The target is an antidote protein of the HigA family, possibly a single domain of it: MLVPPGEVLLEEFLRPMAISQYRLAQAIDVPESRINAIVKGQRAITADTDLRLCRFFGLSEGFWLRMQTSHDLKLTKQALASVLPAIKPLQQI

The starting binder is a nanobody of 112 residues: EVQLVESGGGLVQAGGSLRLSCVASGIDVGSYVYAWYRQPPGNERDWVATILRKMTAQADSVKGRFTVSRDNAKNTLYLQMNSLEPEDTATYYCWDVQNQIWGQGTLVTVSS

This is the structural model for those sequences.
């Protein structure tokens, strides 16, 4: 089961801790619209946002970036299921 | 990559207690965030509890009855379930939120 990083932020962090998107945005000094877009899956989590969230939640830097990258790779691999096998690996050495 | 194995499910009478275990093994164990979810028969998965480092939160429907904890030395997540009700009947899943890995699930049946 593949869960987008914005859904993880909402369902595993904000809701359990009773933190509103508004309160989070204020705490990490970003527009609320950024948090809302991330939660809705309309905006990817970038390095700027990762560092702010990690500082706020006490996580190691890159926590959200790694989750975003893993999600994007898994999703794109599904979309490219017929394309990737047609790409021949480099055969040298 | 991490693997999760749940255990401790079974049949229990209403009002009883049960403790579920979730053992994490492999590479990247020691995630900051784990969760328990449950899937009642014929329904979608529902959130039960989350543990972020040492901070815990539970769904309103289980608050005061269920407690999530972890033992980092054993890479094990626990769900202590007390005062069980027939509505708690479900397959219980642990989730490594950081690595996005689900366990296989363990069935809990609460009889009246």
């Amino acid at each position: 089961m593949l869960v987008p990083p914005g859904e993880v932020l909402l369902e595993e962090f904000l809701r359990p801790m009773a933190i509103s998107q508004y309160r989070l945005a204020q705490a990490i000094d970003v527009p609320e619209s950024r948090i809302n877009a991330i939660v809705k899956g309309q905006r990817a989590i970038t390095a700027d946002t990762d560092l702010r969230l990690c500082r706020f939640f006490g996580l190691s830097e890159g926590f959200w970036l790694r989750m975003q990258t893993s999600h994007d790779l898994k999703l794109t691999k599904q979309a490219l299921a017929s394309v990737l096998p047609a790409i021949k690996p480099l055969q040298q050495i | 990559e991490v693997q999760l194995v749940e255990s401790g499910g079974g049949l229990v009478q209403a009002g009883g207690s049960l403790r579920l275990s979730c053992v994490a093994s492999g590479i990247d164990v020691g995630s900051y965030v784990y969760a328990w979810y449950r899937q009642p028969p014929g329904n979608e998965r529902d959130w039960v509890a989350t543990i972020l480092r040492k901070m815990t939160a539970q769904a309103d429907s289980v608050k005061g009855r269920f407690t999530v904890s972890r033992d980092n030395a054993k890479n094990t997540l626990y769900l202590q379930m007390n005062s069980l009700e027939p509505e708690d009947t479900a397959t219980y899943y642990c989730w490594d939120v950081q690595n996005q890995i689900w366990g296989q699930g363990t069935l809990v049946t609460v009889s009246s």

Residues are numbered by simple count along each chain, not by an antibody scheme. HigA proteins are the antitoxin halves of bacterial toxin-antitoxin pairs. All structures and effects described here were calculated from models of the interface; none was measured in an experiment.

The site on the target is mostly greasy. Its helices contribute V8, F13, P16, M17, F56, F57, F63 and M67, and its loops add M1, V3, G58, L59 and S60. Charge is sparse but prominent: E11 and E12 are acidic, and R66 is basic. A binder therefore meets a hydrophobic surface with a few polar spots that need care.

## V33P + M55G

Put simply, V33P + M55G was predicted to make this binder stick to the target less tightly. V33 is in CDR1 and M55 in CDR2. Proline stiffens the backbone, while glycine removes a side chain and loosens it. Neither the starting binder nor this variant had a dependable modelled placement on the target, so contacts could not explain the drop, nor could the two mutations be separated. The starting binder remained the running best.

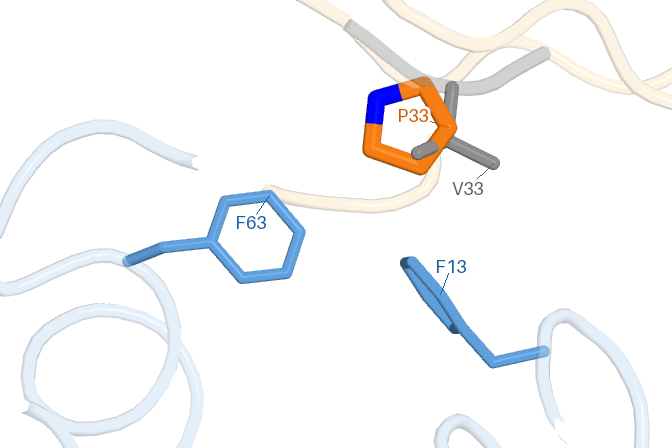
Close-up of V33P, with the old side chain in gray, the new one in orange and target residues F13 and F63 in blue. Each close-up shows one of several predicted models, with close polar atoms joined by dashes; the text follows the consensus of the predictions, so the two can differ.

## Y32L + Q100H

The model suggested that Y32L + Q100H left affinity for the target lower than before. Y32L, in CDR1, swapped an aromatic ring with a hydroxyl for a purely greasy chain. Q100H, in CDR3, replaced an amide with an imidazole ring. The placement was again too uncertain to tie either change to a target residue, so the cause stayed open. The starting binder was kept.

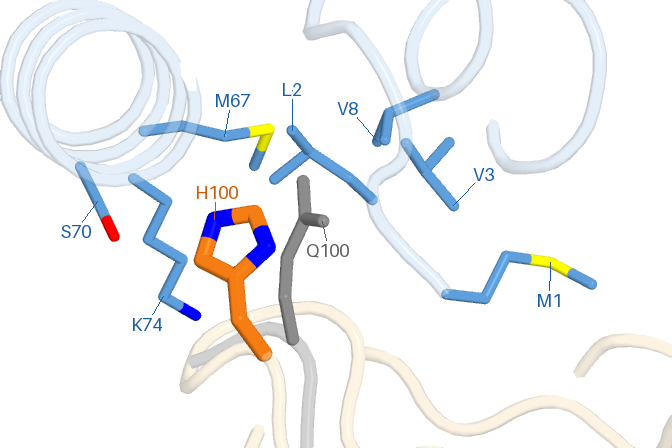
Close-up of Q100H, with target residues M1, L2, V3, V8, M67, S70 and K74.

## V33W + L52Y + N99T

Flag on V33W + L52Y + N99T: possible affinity loss, by the model's estimate. The variant put large aromatic rings at 33 in CDR1 and 52 in CDR2, and a smaller polar threonine at 99 in CDR3. Aromatic bulk can suit a greasy surface, but only if there is room for it. With no trustworthy placement before or after, the contacts could not say whether room was the problem. The running best did not change.

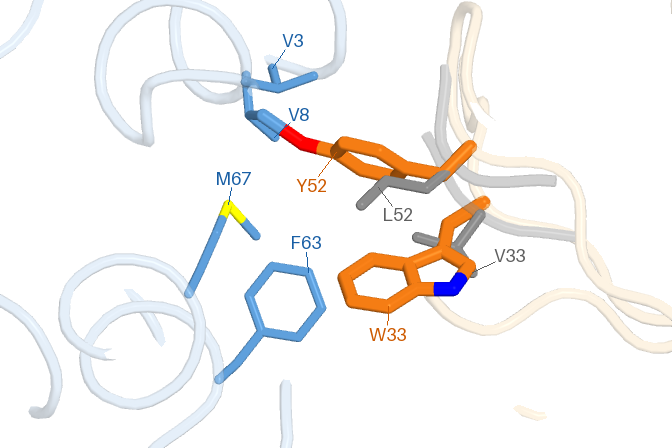
Close-up of L52Y and V33W, the old binder laid onto the new pose, with target residues V3, V8, F63 and M67.

## V33L + L52A

After V33L + L52A, the binder was predicted to show a loss in affinity relative to the running best. The mutations lengthened the greasy side chain at 33 and cut the one at 52 down to a methyl group. Trimming leucine to alanine gives up hydrophobic surface, but the modelled placement was too unsure to show whether that surface had been in use. The starting binder still stood.

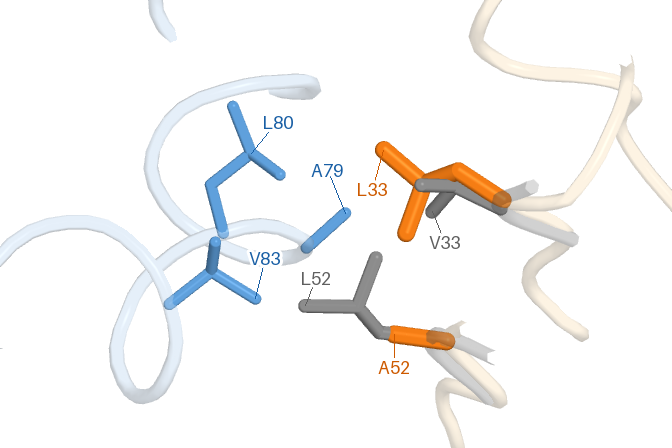
Close-up of L52A and V33L, the old binder laid onto the new pose, with target residues A79, L80 and V83.

## R53P + A57Y

If the binder took on R53P + A57Y, its engagement with the target would likely be greatly enhanced, according to the model. Both positions are in CDR2. A clear placement now emerged: the Y57 side chain hydrogen-bonded to the backbone of the target's E12 and lay against P16 and M17, while P53 made slight contact with G58 and L59. Tyrosine probably suited this spot because it offers both a ring for greasy neighbors and a polar hydroxyl. The two mutations arrived together, so the gain cannot be divided between them. This variant became the running best.

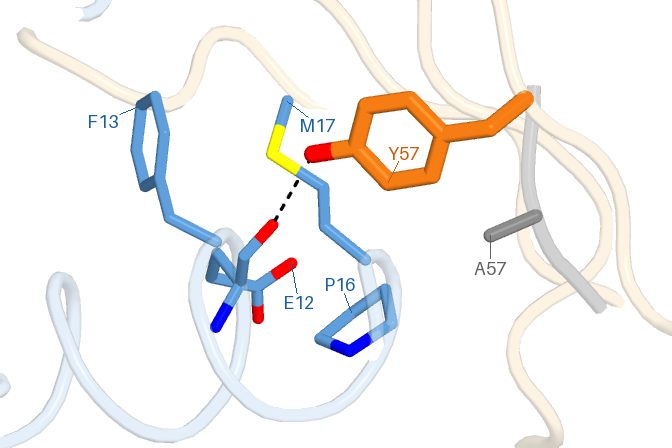
Close-up of A57Y, with target residues E12, F13, P16 and M17.

## W95K + V97R

Put simply, W95K + V97R was predicted to make this binder stick to the target much less tightly. Both mutations brought positive charge into CDR3. W95 had only grazed E12, and K95 held no steady contact. V97 had rested against E12; R97 formed a salt bridge with it and also touched V8 and F63. Yet the binder moved, and L52 lost M17, Y57 lost its hydrogen bond to the E12 backbone, and Q98 lost one to the F63 backbone. A plausible reading is that the new salt bridge did not repay those losses. The running best was unchanged.

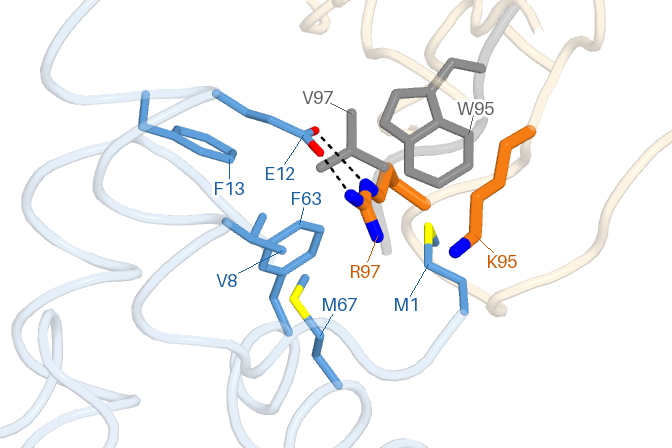
Close-up of V97R and W95K, with target residues M1, V8, E12, F13, F63 and M67.

## Y32L + Y57R

The model suggested that Y32L + Y57R left affinity for the target far lower than before. Y32 had made only a light contact with S60, whereas Y57 had supplied the hydrogen bond to the E12 backbone and the contacts with P16 and M17. The variant lost its dependable placement altogether. Replacing that tyrosine with a charged, non-aromatic arginine may have been the costlier change, though the pair was not tested separately. The R53P + A57Y design stayed in place.

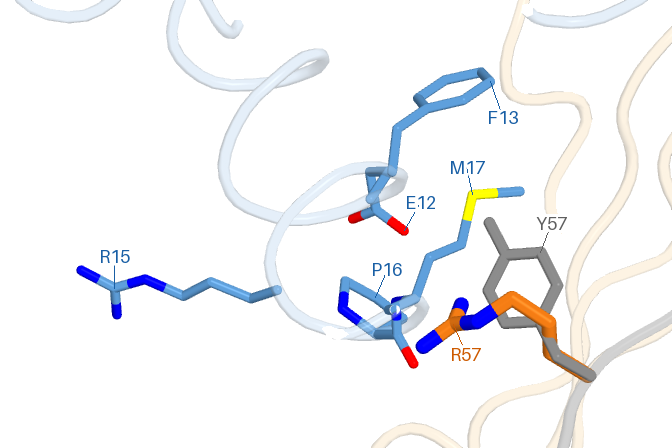
Close-up of Y57R, the variant laid onto the earlier design's pose, with target residues E12, F13, R15, P16 and M17.

## Y32A + V33P

Flag on Y32A + V33P: possible affinity gain, in the model's estimate. A32 gave up the light contact with S60. At 33, valine had touched F13 and F63, while proline touched L59 and F63. Elsewhere, P53 settled more firmly against G58 and L59, and Q98 exchanged its hydrogen bond to the F63 backbone for one to R66. L52 lost M17 and L59. Proline, being both greasy and rigid, may have suited this hydrophobic patch, but Y32A came with it and could have contributed. This became the running best.

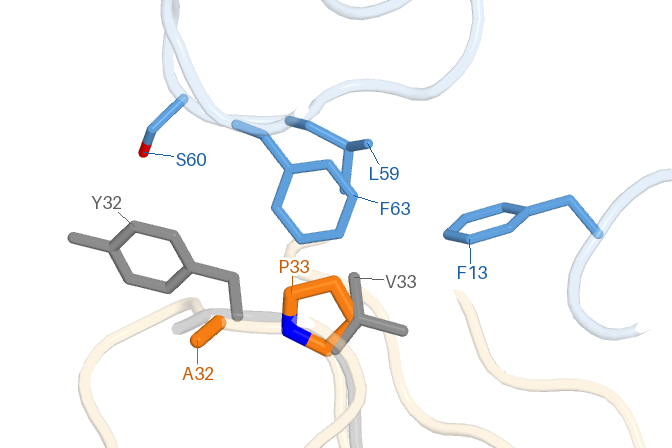
Close-up of V33P and Y32A, with target residues F13, L59, S60 and F63.

## S31D + V97I + Q98F

After S31D + V97I + Q98F, the binder was predicted to show a loss in affinity relative to the running best. Several local contacts looked richer: D31 hydrogen-bonded to S60, I97 lay against E12 and F13, and F98 reached F63, R66 and M67. W95 also gained a hydrogen bond to E12. In exchange, Q98's hydrogen bond to R66 disappeared, M55 lost M17, and Y57 lost both P16 and its bond to the E12 backbone. The weakened hold of CDR2 may have outweighed the gains. The Y32A + V33P design was kept.

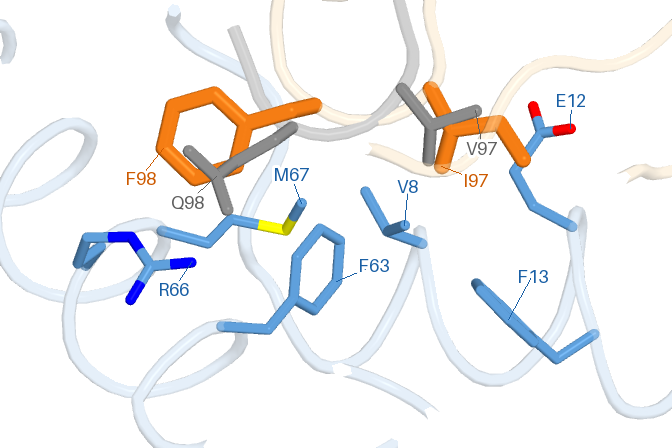
Close-up of Q98F and V97I, with target residues V8, E12, F13, F63, R66 and M67.

## V97I + Q98L

If the binder took on V97I + Q98L, its engagement with the target would likely be preserved, the model indicated. I97 kept the same light touch on V8, F13, F63 and M67 that V97 had. L98 held on to F63 and added M67, but lost both the contact and the hydrogen bond with R66. Extra greasy contact perhaps balanced the missing polar one. With no clear gain, the running best was not replaced.

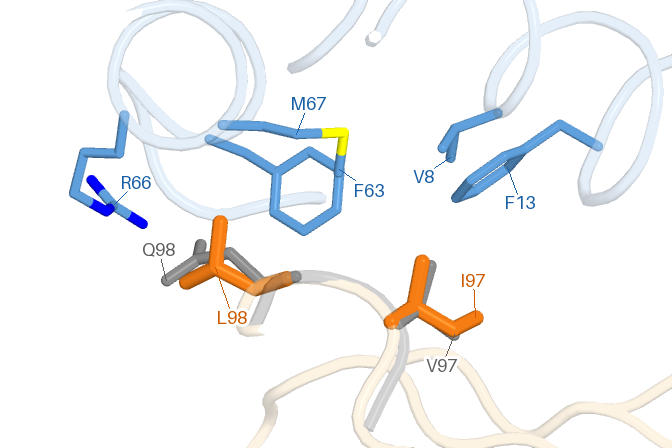
Close-up of Q98L and V97I, with target residues V8, F13, F63, R66 and M67.

## L52V + P53N + Q98V

Put simply, L52V + P53N + Q98V was predicted to make this binder stick to the target much less tightly. L52 had leaned on F13, P53 on G58 and L59, and Q98 on F63 and R66, with a hydrogen bond to the latter. The variant no longer had a reliable placement. Valine is shorter than either residue it replaced, and asparagine is more polar than proline, so all three mutations may have reduced useful contact; their shares are unknown. The running best held.

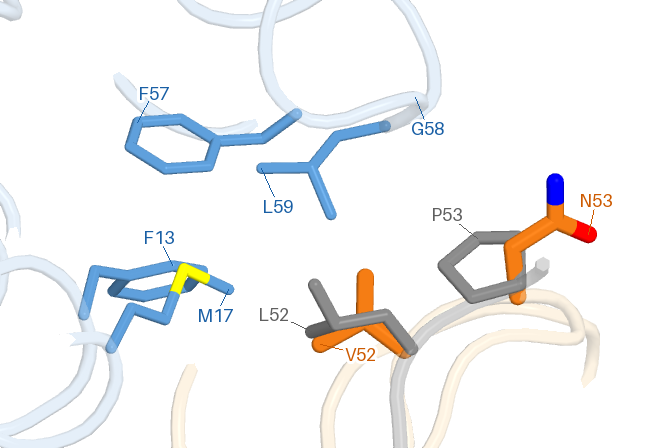
Close-up of L52V and P53N, the variant laid onto the earlier design's pose, with target residues F13, M17, F57, G58 and L59.

## L52D + Y57N

The model suggested that L52D + Y57N left affinity for the target lower than before. D52 exchanged L52's contact with F13 for L59 and hydrogen bonds to S60, both its side chain and its backbone. N57 kept the hydrogen bond to the E12 backbone but lost P16 and M17. The binder shifted, bringing W47 to E12 and R45 to M1, while P33 and P53 came away from L59. New polar bonds probably could not replace the lost hydrophobic contact. The running best stayed.

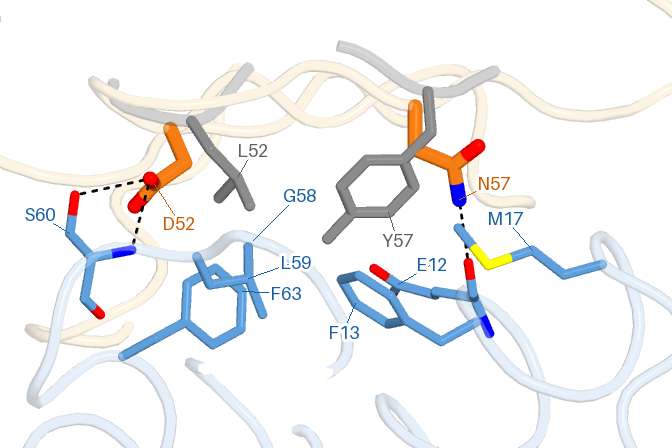
Close-up of L52D and Y57N, the old binder laid onto the new pose, with target residues E12, F13, M17, G58, L59, S60 and F63.

## W95N + V97I + Q98F

Flag on W95N + V97I + Q98F: possible affinity gain, again by calculation. N95 made the same slight contact with E12 as W95 had. I97 now lay against E12 and F13, and F98 against F63, R66 and M67. The binder also shifted, so that W47 met M17 and L52 met F57 and G58, while Y57 lost its bond to the E12 backbone. Better greasy coverage may explain the gain. V97I and Q98F had appeared earlier in a losing variant, beside S31D and with W95 intact, so their effect seems to depend on the company they keep. This became the running best.

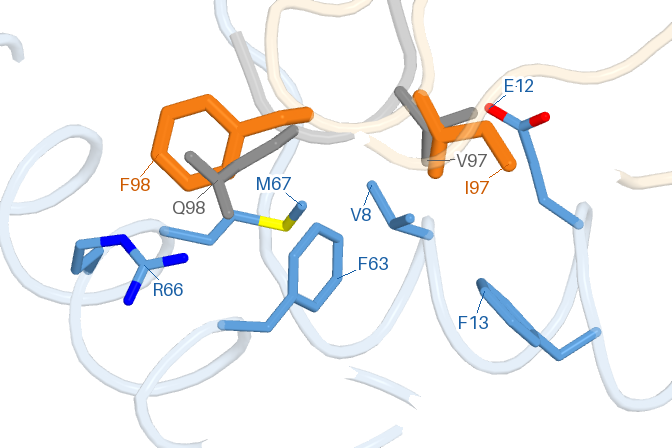
Close-up of Q98F and V97I, with target residues V8, E12, F13, F63, R66 and M67.

## Y57W + N95E + I97F

After Y57W + N95E + I97F, the binder was predicted to show a large loss in affinity relative to the running best. W57 still touched M17 but lost the hydrogen bond Y57 had made to the F57 backbone. F97 kept I97's contacts with E12 and F13. E95, however, set a negative charge close to the target's own negative E12, a likely source of repulsion. W47 also lost M17, and L52 lost G58 and L59. The three mutations were not separated, and the running best was retained.

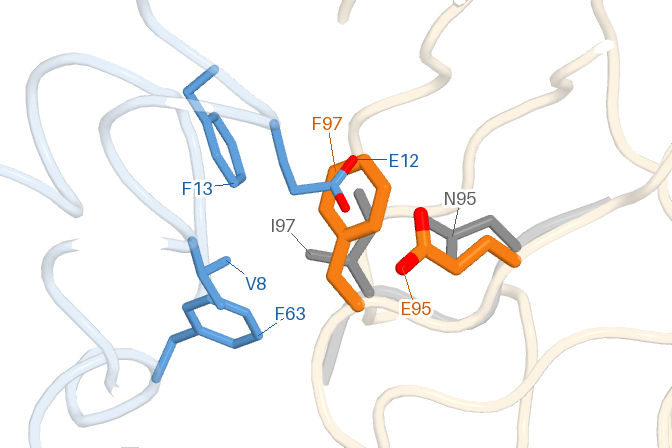
Close-up of I97F and N95E, with target residues V8, E12, F13 and F63.

## V29I + S31D + Y34F

If the binder took on V29I + S31D + Y34F, its engagement with the target would likely be preserved, the model indicated. All three positions are in CDR1. Residues 29 and 34 had no steady contact before or after, and S31's light touch on S60 was lost. K54 also lost its contact and backbone-to-backbone hydrogen bond with G58, yet the prediction hardly moved, which the contacts alone do not explain. The running best remained.

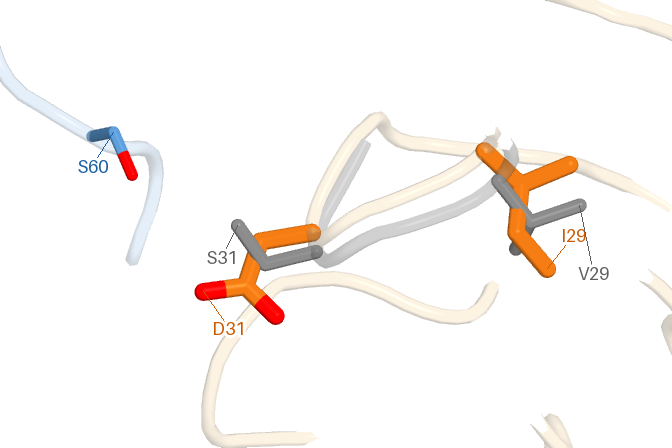
Close-up of S31D and V29I, with target residue S60.

## V29I + S31D

Put simply, V29I + S31D was predicted to make this binder stick to the target just as before. Here Y34 was left alone, and D31 formed a hydrogen bond to S60. Against that, L52 lost F13, and K54 again lost its contacts with G58. The new bond may have offset those losses. The running best was not replaced.

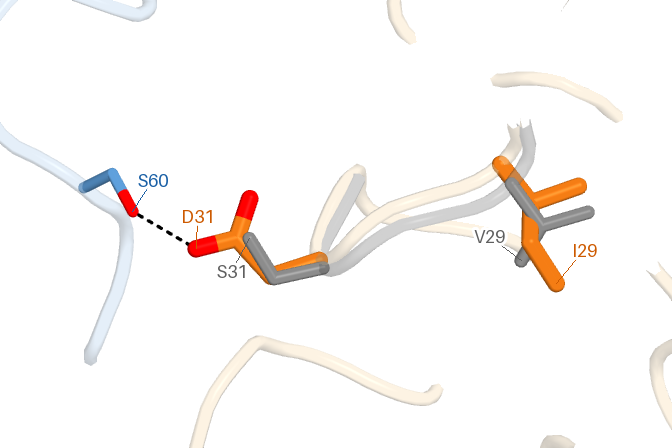
Close-up of S31D and V29I, with target residue S60.

## The final design

The overall best was the W95N + V97I + Q98F variant, which also carried R53P, A57Y, Y32A and V33P. It was predicted to bind far better than the starting binder: EVQLVESGGGLVQAGGSLRLSCVASGIDVGSAPYAWYRQPPGNERDWVATILPKMTYQADSVKGRFTVSRDNAKNTLYLQMNSLEPEDTATYYCNDIFNQIWGQGTLVTVSS

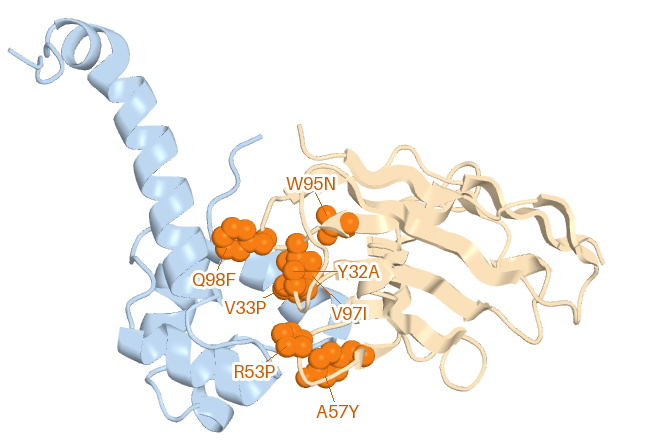
The whole final complex, with the target in pale blue, the binder in pale orange and the side chains that differ from the start as orange spheres.

## What this target wants from a binder

The predictions favor a largely hydrophobic binder face with a few well-placed polar groups. In CDR2, they favor leucine at 52, against F13, F57, G58 and L59, with proline at 53 beside L59. Every replacement tried at 52 came in a losing variant, though always with other mutations. Tyrosine is favored at 57, where it joins ring contact to a hydrogen bond; arginine, asparagine and tryptophan there all accompanied losses.

In CDR1, proline at 33 fits against L59 and F63, although it helped only in the company of Y32A and not of M55G. Position 31 looks tolerant. In CDR3, isoleucine at 97 and phenylalanine at 98 cover E12, F13, F63, R66 and M67, but they paid off only alongside asparagine at 95. Q100, touching V3 and V8 and hydrogen-bonded to E12, seems worth keeping, as do the framework residues Y37, which hydrogen-bonds to E12, and W47, which covers P16 and M17.

The things to avoid are an acid at 95 near E12, and polar or charged swaps that gain one bond at the expense of the greasy contacts around it. Even the salt bridge from R97 to E12 came with a large predicted loss.